Changing the interface of a minibinder against a bacterial tautomerase family protein

The target, a bacterial tautomerase family protein: MPLTTLTMQPGRTGEQKQRILDGVHAALVHAFGIPENDRYQFINEIPRENWDVSRSPNDILVEIKAFSGRSVEAKRELYRAVVRNLEACGVTPQEVFIIVNDLPMENWGIRGGQAACDIDFGFRIDV

The starting binder, 87 residues long: GEIEASAFLIAAADDYKEAKKALKEIKKELKKVKTLEELREFVTNPPFDGKLLKAEFDPKAPRYMIAEYELPNGSTATYVAIAREKN

The two are predicted to dock like this:
């Protein structure tokens, strides 16, 4: 059950942001093998005056909290797919910065206060 | 093995409404797709009203396909098609 936050400067239209959100989610479905409806994503727009990044002002930070257990190869495929999908949206590959934060299932409180390690999700995590 | 296929609209050049309309039709038709080979055939010879302009198939990621189509009104749109194993 990945939880994803995208951080960017303001200025994109709602449609442009929706394409970016769909691009990231498609990459997660592909690389992490999650169901299409396992979708939990947010956009944070940081005002230009609060943006202190020495690289491009067009950077998109993609932060993905995920259940631990995915292989390095699955993560490599995730990074490739995110960059490839966002390039189709007009986002330069060098402007995409991705962090995967693996969290053990006991650190997730979901479905009304259950520890995720106690839940049968019915799909593979160890890809 | 059997797959469950997904599609996502990731870009449209001129007409997002037409691209999203086509996506609904794509998703409806994708329910008929049962295998990876059927998905590849779907992408290259789509049963919806679109002309394939470009398809990208990566042998290292065979369950991930990206395709650009010309839609009936002349606009273009890019979609990702994904196969997941059905368990």
């Amino acid at each position: 059950m990945p939880l994803t936050t995208l951080t960017m400067q303001p200025g994109r239209t709602g449609e442009q942001k929706q394409r970016i959100l769909d691009g990231v989610h498609a990459a997660l479905v592909h690389a992490f093998g999650i169901p299409e409806n396992d979708r939990y994503q947010f956009i944070n727009e940081i005002p230009r005056e609060n943006w202190d990044v020495s690289r491009s002002p067009n950077d998109i930070l993609v932060e993905i909290k995920a259940f631990s257990g995915r292989s390095v190869e699955a993560k490599r495929e995730l990074y490739r797919a995110v960059v490839r999908n966002l390039e189709a949206c007009g986002v330069t590959p060098q402007e995409v910065f991705i962090i995967v934060n693996d969290l053990p299932m006991e650190n997730w409180g979901i479905r009304g206060g259950q520890a995720a390690c106690d839940i049968d999700f019915g799909f593979r995590i160890d890809v | 093995g059997e797959i469950e296929a997904s599609a996502f609209l990731i870009a449209a050049a001129d007409d997002y409404k037409e691209a999203k309309k086509a996506l609904k039709e794509i998703k409806k038709e994708l329910k008929k797709v049962k295998t990876l080979e059927e998905l590849r055939e779907f992408v290259t010879n789509p049963p919806f009203d679109g002309k394939l302009l470009k398809a990208e198939f990566d042998p290292k990621a065979p369950r991930y396909m990206i395709a650009e189509y010309e839609l009936p009104n002349g606009s273009t749109a890019t979609y990702v098609a994904i196969a997941r194993e059905k368990n």

The site spans two target helices, one carrying E15, R19, H25, A26, V29 and H30, the other R80, A81, R84, N85, A88 and C89, together with the loop from G33 to E36. The binder meets it mainly with its strands. Both chains have an R84.

Nothing here is measured in a laboratory: all structures and outcomes are computed. Each variant is made from the template, the best design so far, and compared with it.

F8D with R63G is expected to weaken binding greatly. Binder F8, on strand 1, lies against target H25, A26, V29 and E36, while the binder's loop residue R63 only grazes target H30. The variant cannot be placed reliably, but aspartate probably suits this partly nonpolar patch poorly, especially beside a glutamate.

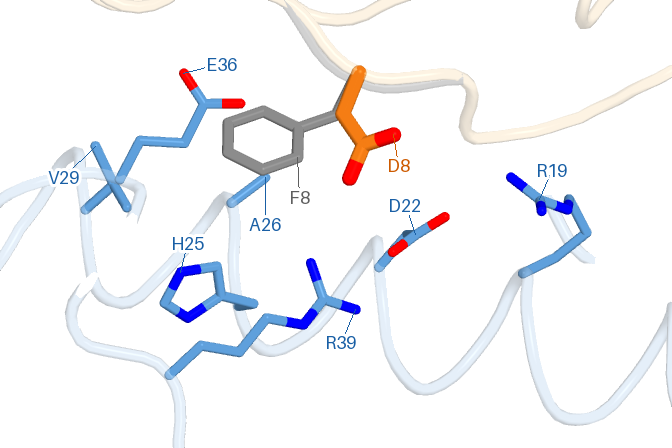
F8D overlaid on the template's pose near target H25, A26, V29 and E36, with the old side chain gray, the new one orange and target residues blue. Each close-up shows one of several predicted models, with close polar atoms joined by dashes; some don't hold up in repeat predictions, and the text doesn't count them.

The predicted outcome of Y64I with T78S is a large loss of binding. Binder Y64, on strand 3, rests against target H30, R84 and N85 and hydrogen bonds to N85; binder T78 makes no lasting contact. The new pose is uncertain, but isoleucine cannot form that bond.

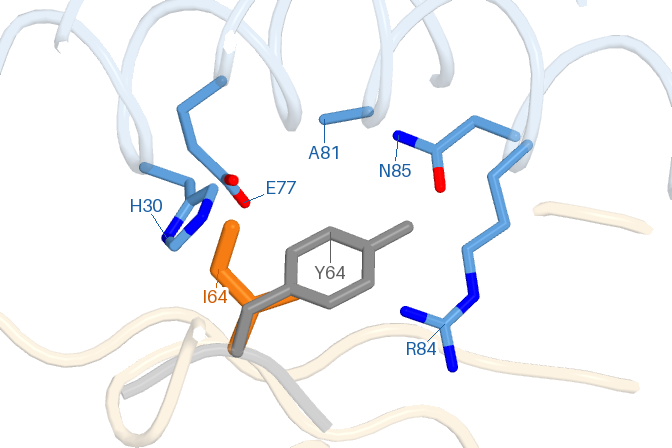
Y64I overlaid on the template's pose near target H30, R84 and N85.

In the variant with I10T and R84L, the binder's modelled hold is much weaker. Binder I10, on strand 1, touches target N85 and A88, and binder R84, on strand 4, lies along target G33, I34 and P35. No dependable pose emerges; either the lost nonpolar surface or the lost arginine could be responsible.

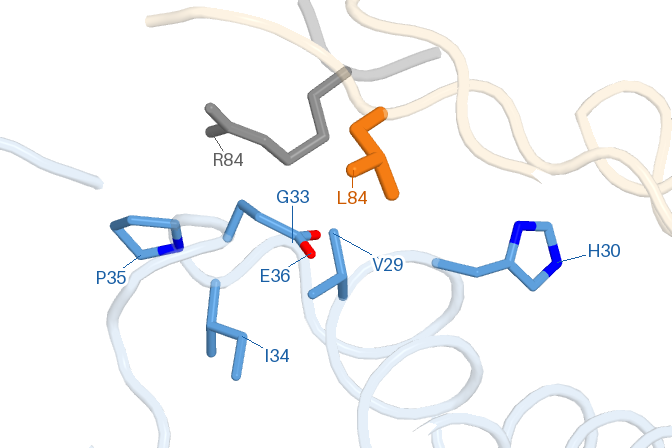
Binder R84L beside target G33, I34 and P35.

The binder is changed by Y16I and I66T, with no net effect on predicted binding. On helix 1, binder Y16 touches target E15 and R19, whereas isoleucine reaches only E15. Binder position 66 loses a faint contact with target R84. These lost contacts seem dispensable, but neither change is kept.

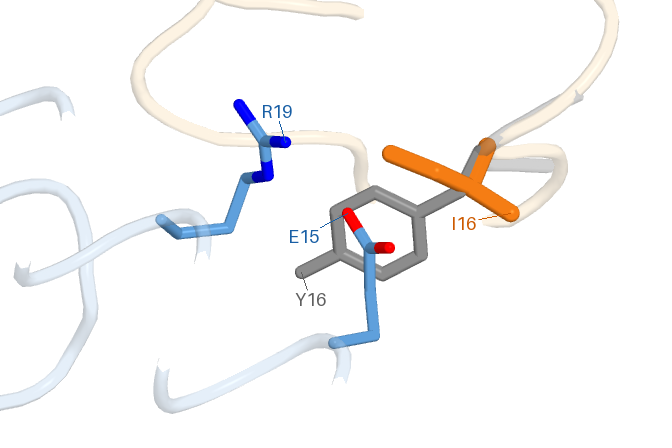
Y16I beside target E15 and R19.

After S6N and L52P, computed binding is far worse than the template's. Asparagine keeps binder S6's hydrogen bond to target E36, but binder F8 loses target V29, and binder R84 loses target G33 and I34. Binder position 52 has no stable target contact, so proline may act by distorting strand 2.

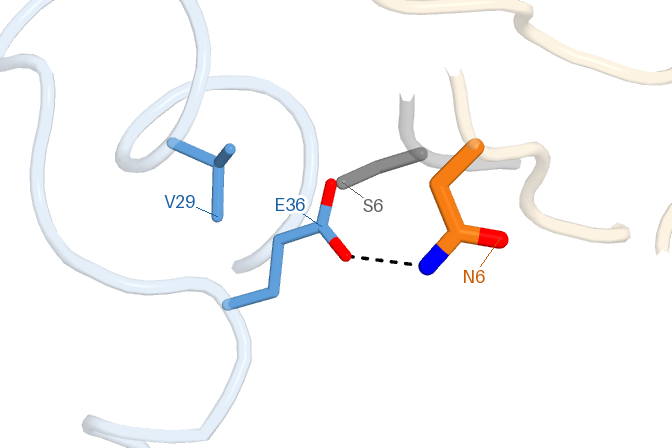
S6N beside target V29 and E36.

I10L with Y64Q is expected to improve binding. Leucine keeps target N85 and A88 and also reaches C89. Glutamine covers less surface than tyrosine but preserves the contact with target H30 and the hydrogen bond to N85. Binder I66 settles against target R84, while binder F8 and R84 lose target V29 and P35, respectively. Leucine may fit better, though neither change is isolated. Both enter the template.

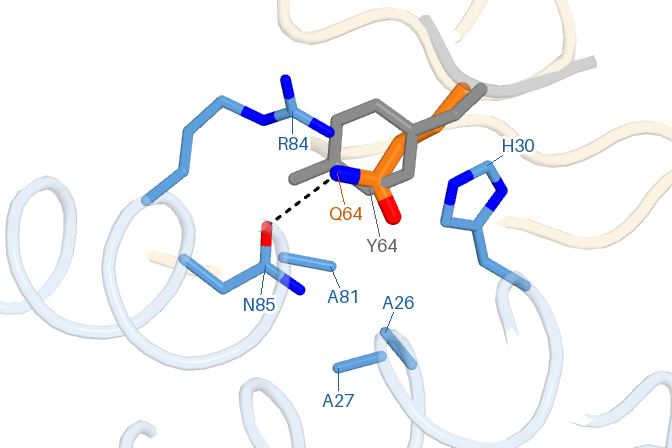
Y64Q beside target H30, R84 and N85.

The computed outcome of K20V with R84K is a large loss of binding. Binder K20, on helix 1, forms a salt bridge with target E15 that valine cannot make. Binder R84 lies against target V29, G33 and I34, where lysine's charge may not substitute for arginine's flat guanidinium group. The variant's placement is unreliable.

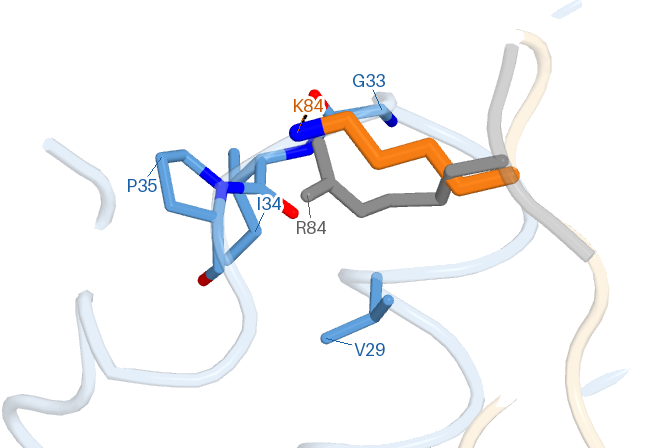
Binder R84K beside target V29, G33 and I34.

With L10Q and I82V, the binder's predicted hold is much weaker. Binder I82, on strand 4, covers target A26, V29 and H30. No trustworthy pose results, but valine may underfill that patch, and glutamine puts a polar group where leucine meets target A88 and C89.

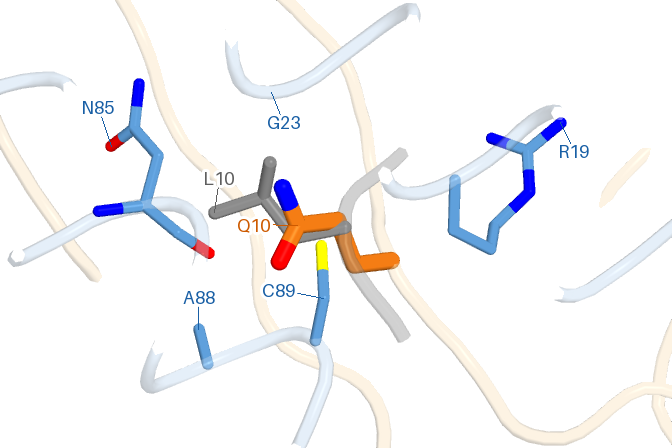
L10Q overlaid on the template's pose near target N85, A88 and C89.

The binder is changed by E56R and V80N, and modelled binding is severely impaired. Binder E56, on strand 2, brushes target R84, and binder V80 brushes target A26 and N85. The new contacts are uncertain; the arginines may repel, or asparagine may be costly to bury.

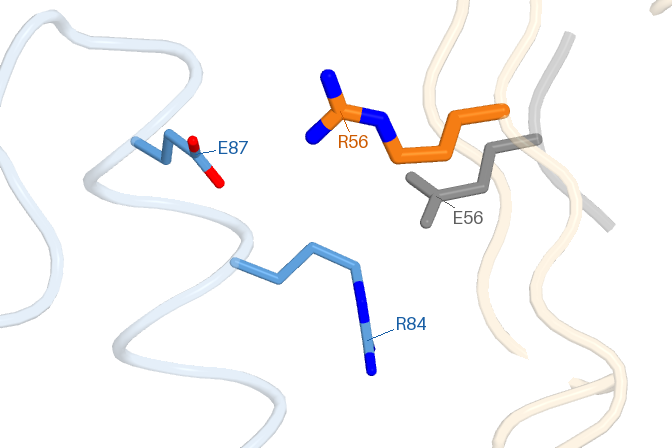
E56R beside target R84 and E87.

After K20S and I82M, predicted binding is far worse than the template's. Methionine still covers target A26, V29 and H30, but serine gives up the salt bridge to target E15, and the bridge from binder D58 to target R84 also disappears. Lost charge pairing is a plausible cause, although methionine's shape may contribute.

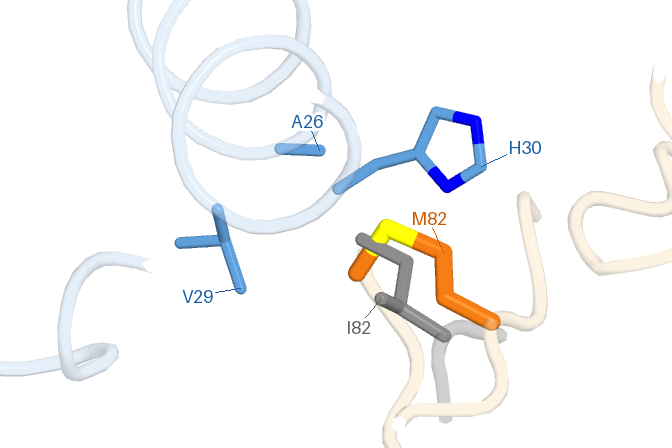
I82M beside target A26, V29 and H30.

L10Y with A61Q is expected to weaken binding sharply. Binder A61, in a loop, sits just within reach of target H30, E77 and R84, while binder L10 meets the helix carrying target A88. Either larger replacement could crowd the interface, though there is no reliable pose to confirm this.

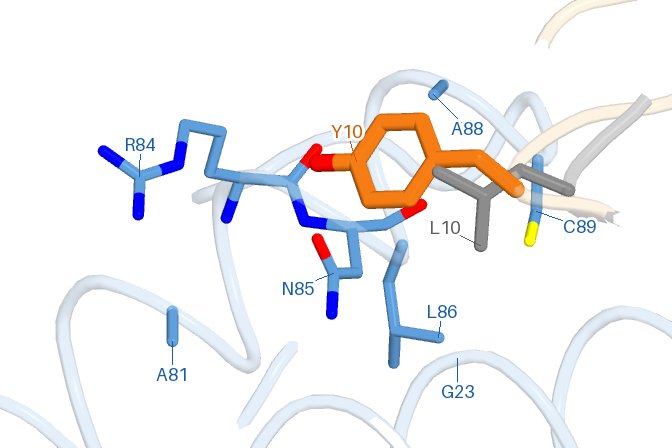
L10Y overlaid on the template's pose near target N85, A88 and C89.

The predicted outcome of A11L with R84D is a large loss of binding. Binder A11 only skims target R19 and A88. The variant's position is unresolved, but leucine may not fit there, and a short, negative aspartate seems ill suited to following the target loop as arginine does.

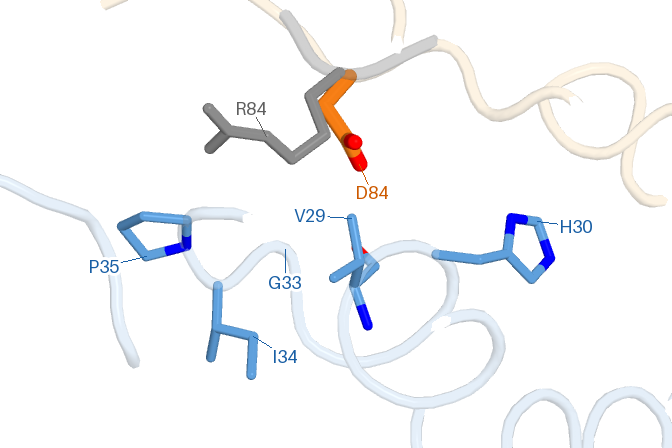
Binder R84D overlaid on the template's pose near target G33, I34 and P35.

In the variant with Q64E and R84E, the computed hold is much weaker. Glutamate lacks the hydrogen bond donors of binder Q64, beside target H30 and N85, and of binder R84, beside the target loop. Negative charge may be unwelcome at either place, but the new contacts cannot be established.

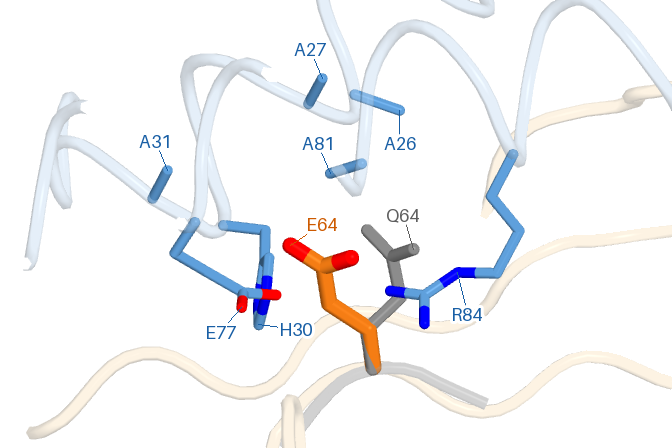
Q64E overlaid on the template's pose near target H30, E77 and R84.

The binder is changed by L9M and L10I, and a steep fall in predicted binding follows. Methionine still touches target R19, but the backbone hydrogen bond from binder L9 to that residue is gone. Isoleucine no longer reaches target C89. Either loss may matter, even though binder F8 regains target V29.

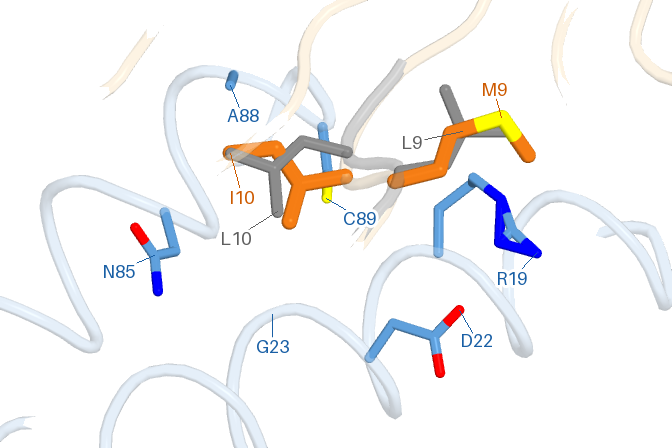
L9M and L10I near target R19, N85, A88 and C89.

After L36V and Q64Y, modelled binding is better than the template's. The restored tyrosine keeps the hydrogen bond to target N85 and spreads across H30, A81 and N85. Binder R84 regains target P35, while binder L10 and I66 lose target C89 and R84, respectively. The broader ring may explain the gain, although binder position 36, on helix 2 and without stable target contact, could act through the fold. Both changes enter the template.

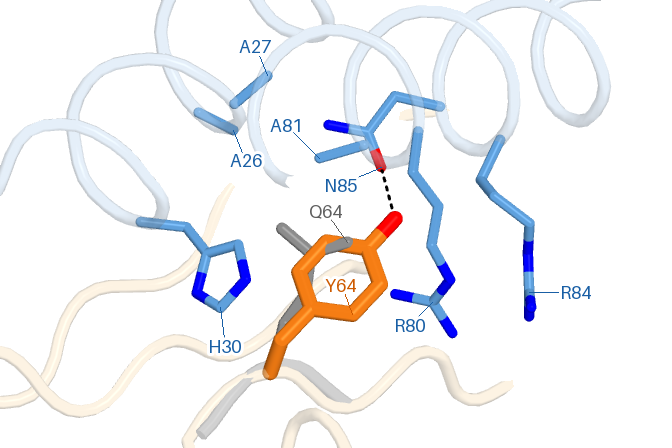
Q64Y beside target H30, A81 and N85.

A11Y with Y64N is expected to weaken binding greatly. Binder Y11 hardly reaches target A88, and binder N64 keeps target H30 but loses A81 and N85, hydrogen bond included. Asparagine is probably too short to bond where glutamine and tyrosine can. Contacts gained elsewhere do not compensate.

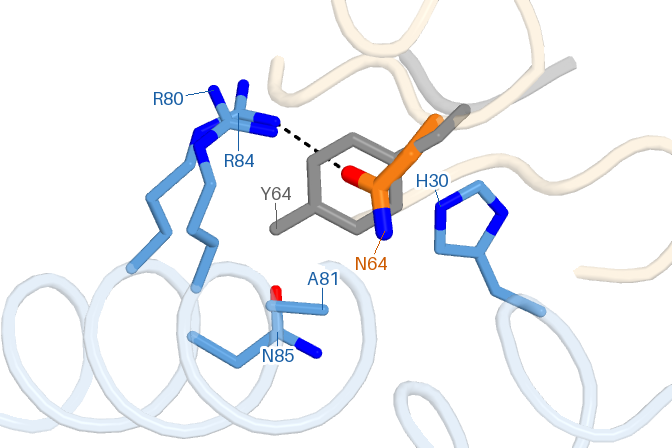
Y64N beside target H30, A81 and N85.

The computed outcome of L10I with E56N is a large loss of binding. Isoleucine retains target N85 and A88, but neutral asparagine removes the salt bridge that binder E56 makes with target R84 in this template. That is the visible loss, though isoleucine's different branching may also count.

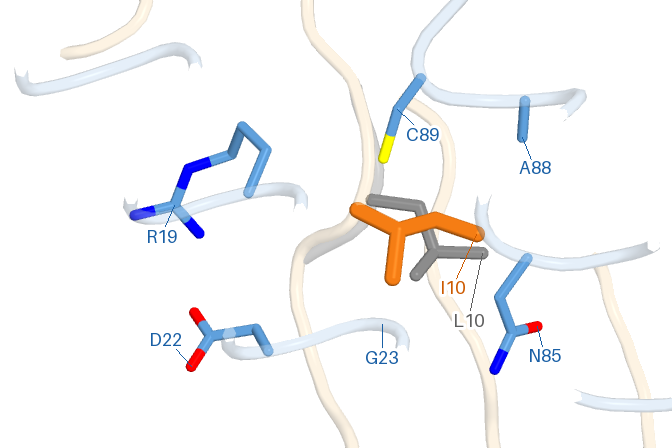
L10I near target R19, N85 and A88.

With L10I and I82L, the binder's predicted hold is much weaker. Both side chains keep their target neighbours, so their own contacts do not explain the result. Binder Y64 loses its packing against target N85, and binder R84 loses target P35, suggesting that altered branching shifts how the sheet sits.

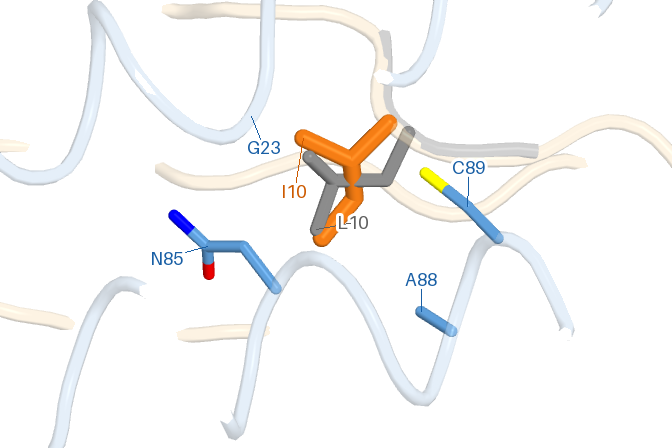
L10I near target G23, N85 and A88.

The best design is the variant made by L36V and Q64Y. It differs from the start only by I10L and L36V, and is predicted to bind far better.

Its sequence: GEIEASAFLLAAADDYKEAKKALKEIKKELKKVKTVEELREFVTNPPFDGKLLKAEFDPKAPRYMIAEYELPNGSTATYVAIAREKN

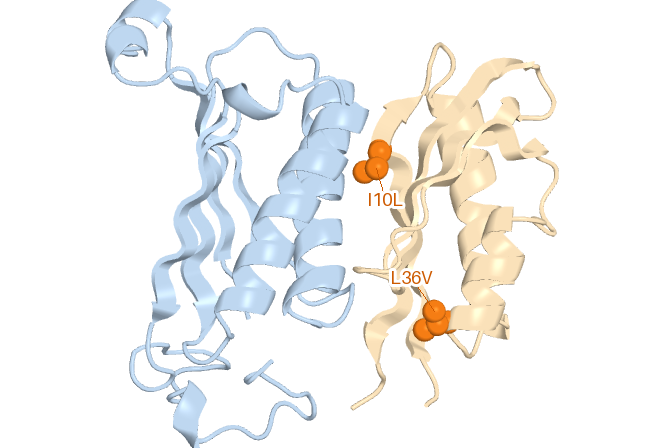
The final complex, with the target pale blue, the binder pale orange and side chains that differ from the start as orange spheres.

The predictions favor a sheet with closely fitted nonpolar side chains: binder F8 against target H25 and A26, binder I82 against target A26, V29 and H30, and binder L10 against target N85 and A88. Binder position 64 does best with a neutral side chain long enough to hydrogen bond to target N85, either tyrosine or glutamine.

Around this centre, they favor binder R84 along the target loop, bonding to the backbone of I34, and hydrogen bonds from binder S6 and the L9 backbone to target E36 and R19. Binder K20, K27, E56 and D58 pair with target E15, E36, R84 and R80, respectively. Because the changes come in pairs, individual preferences remain inferences, but the predictions argue against making the nonpolar positions polar or reshaping them further, replacing binder R84, breaking the salt bridges, or putting proline in a strand.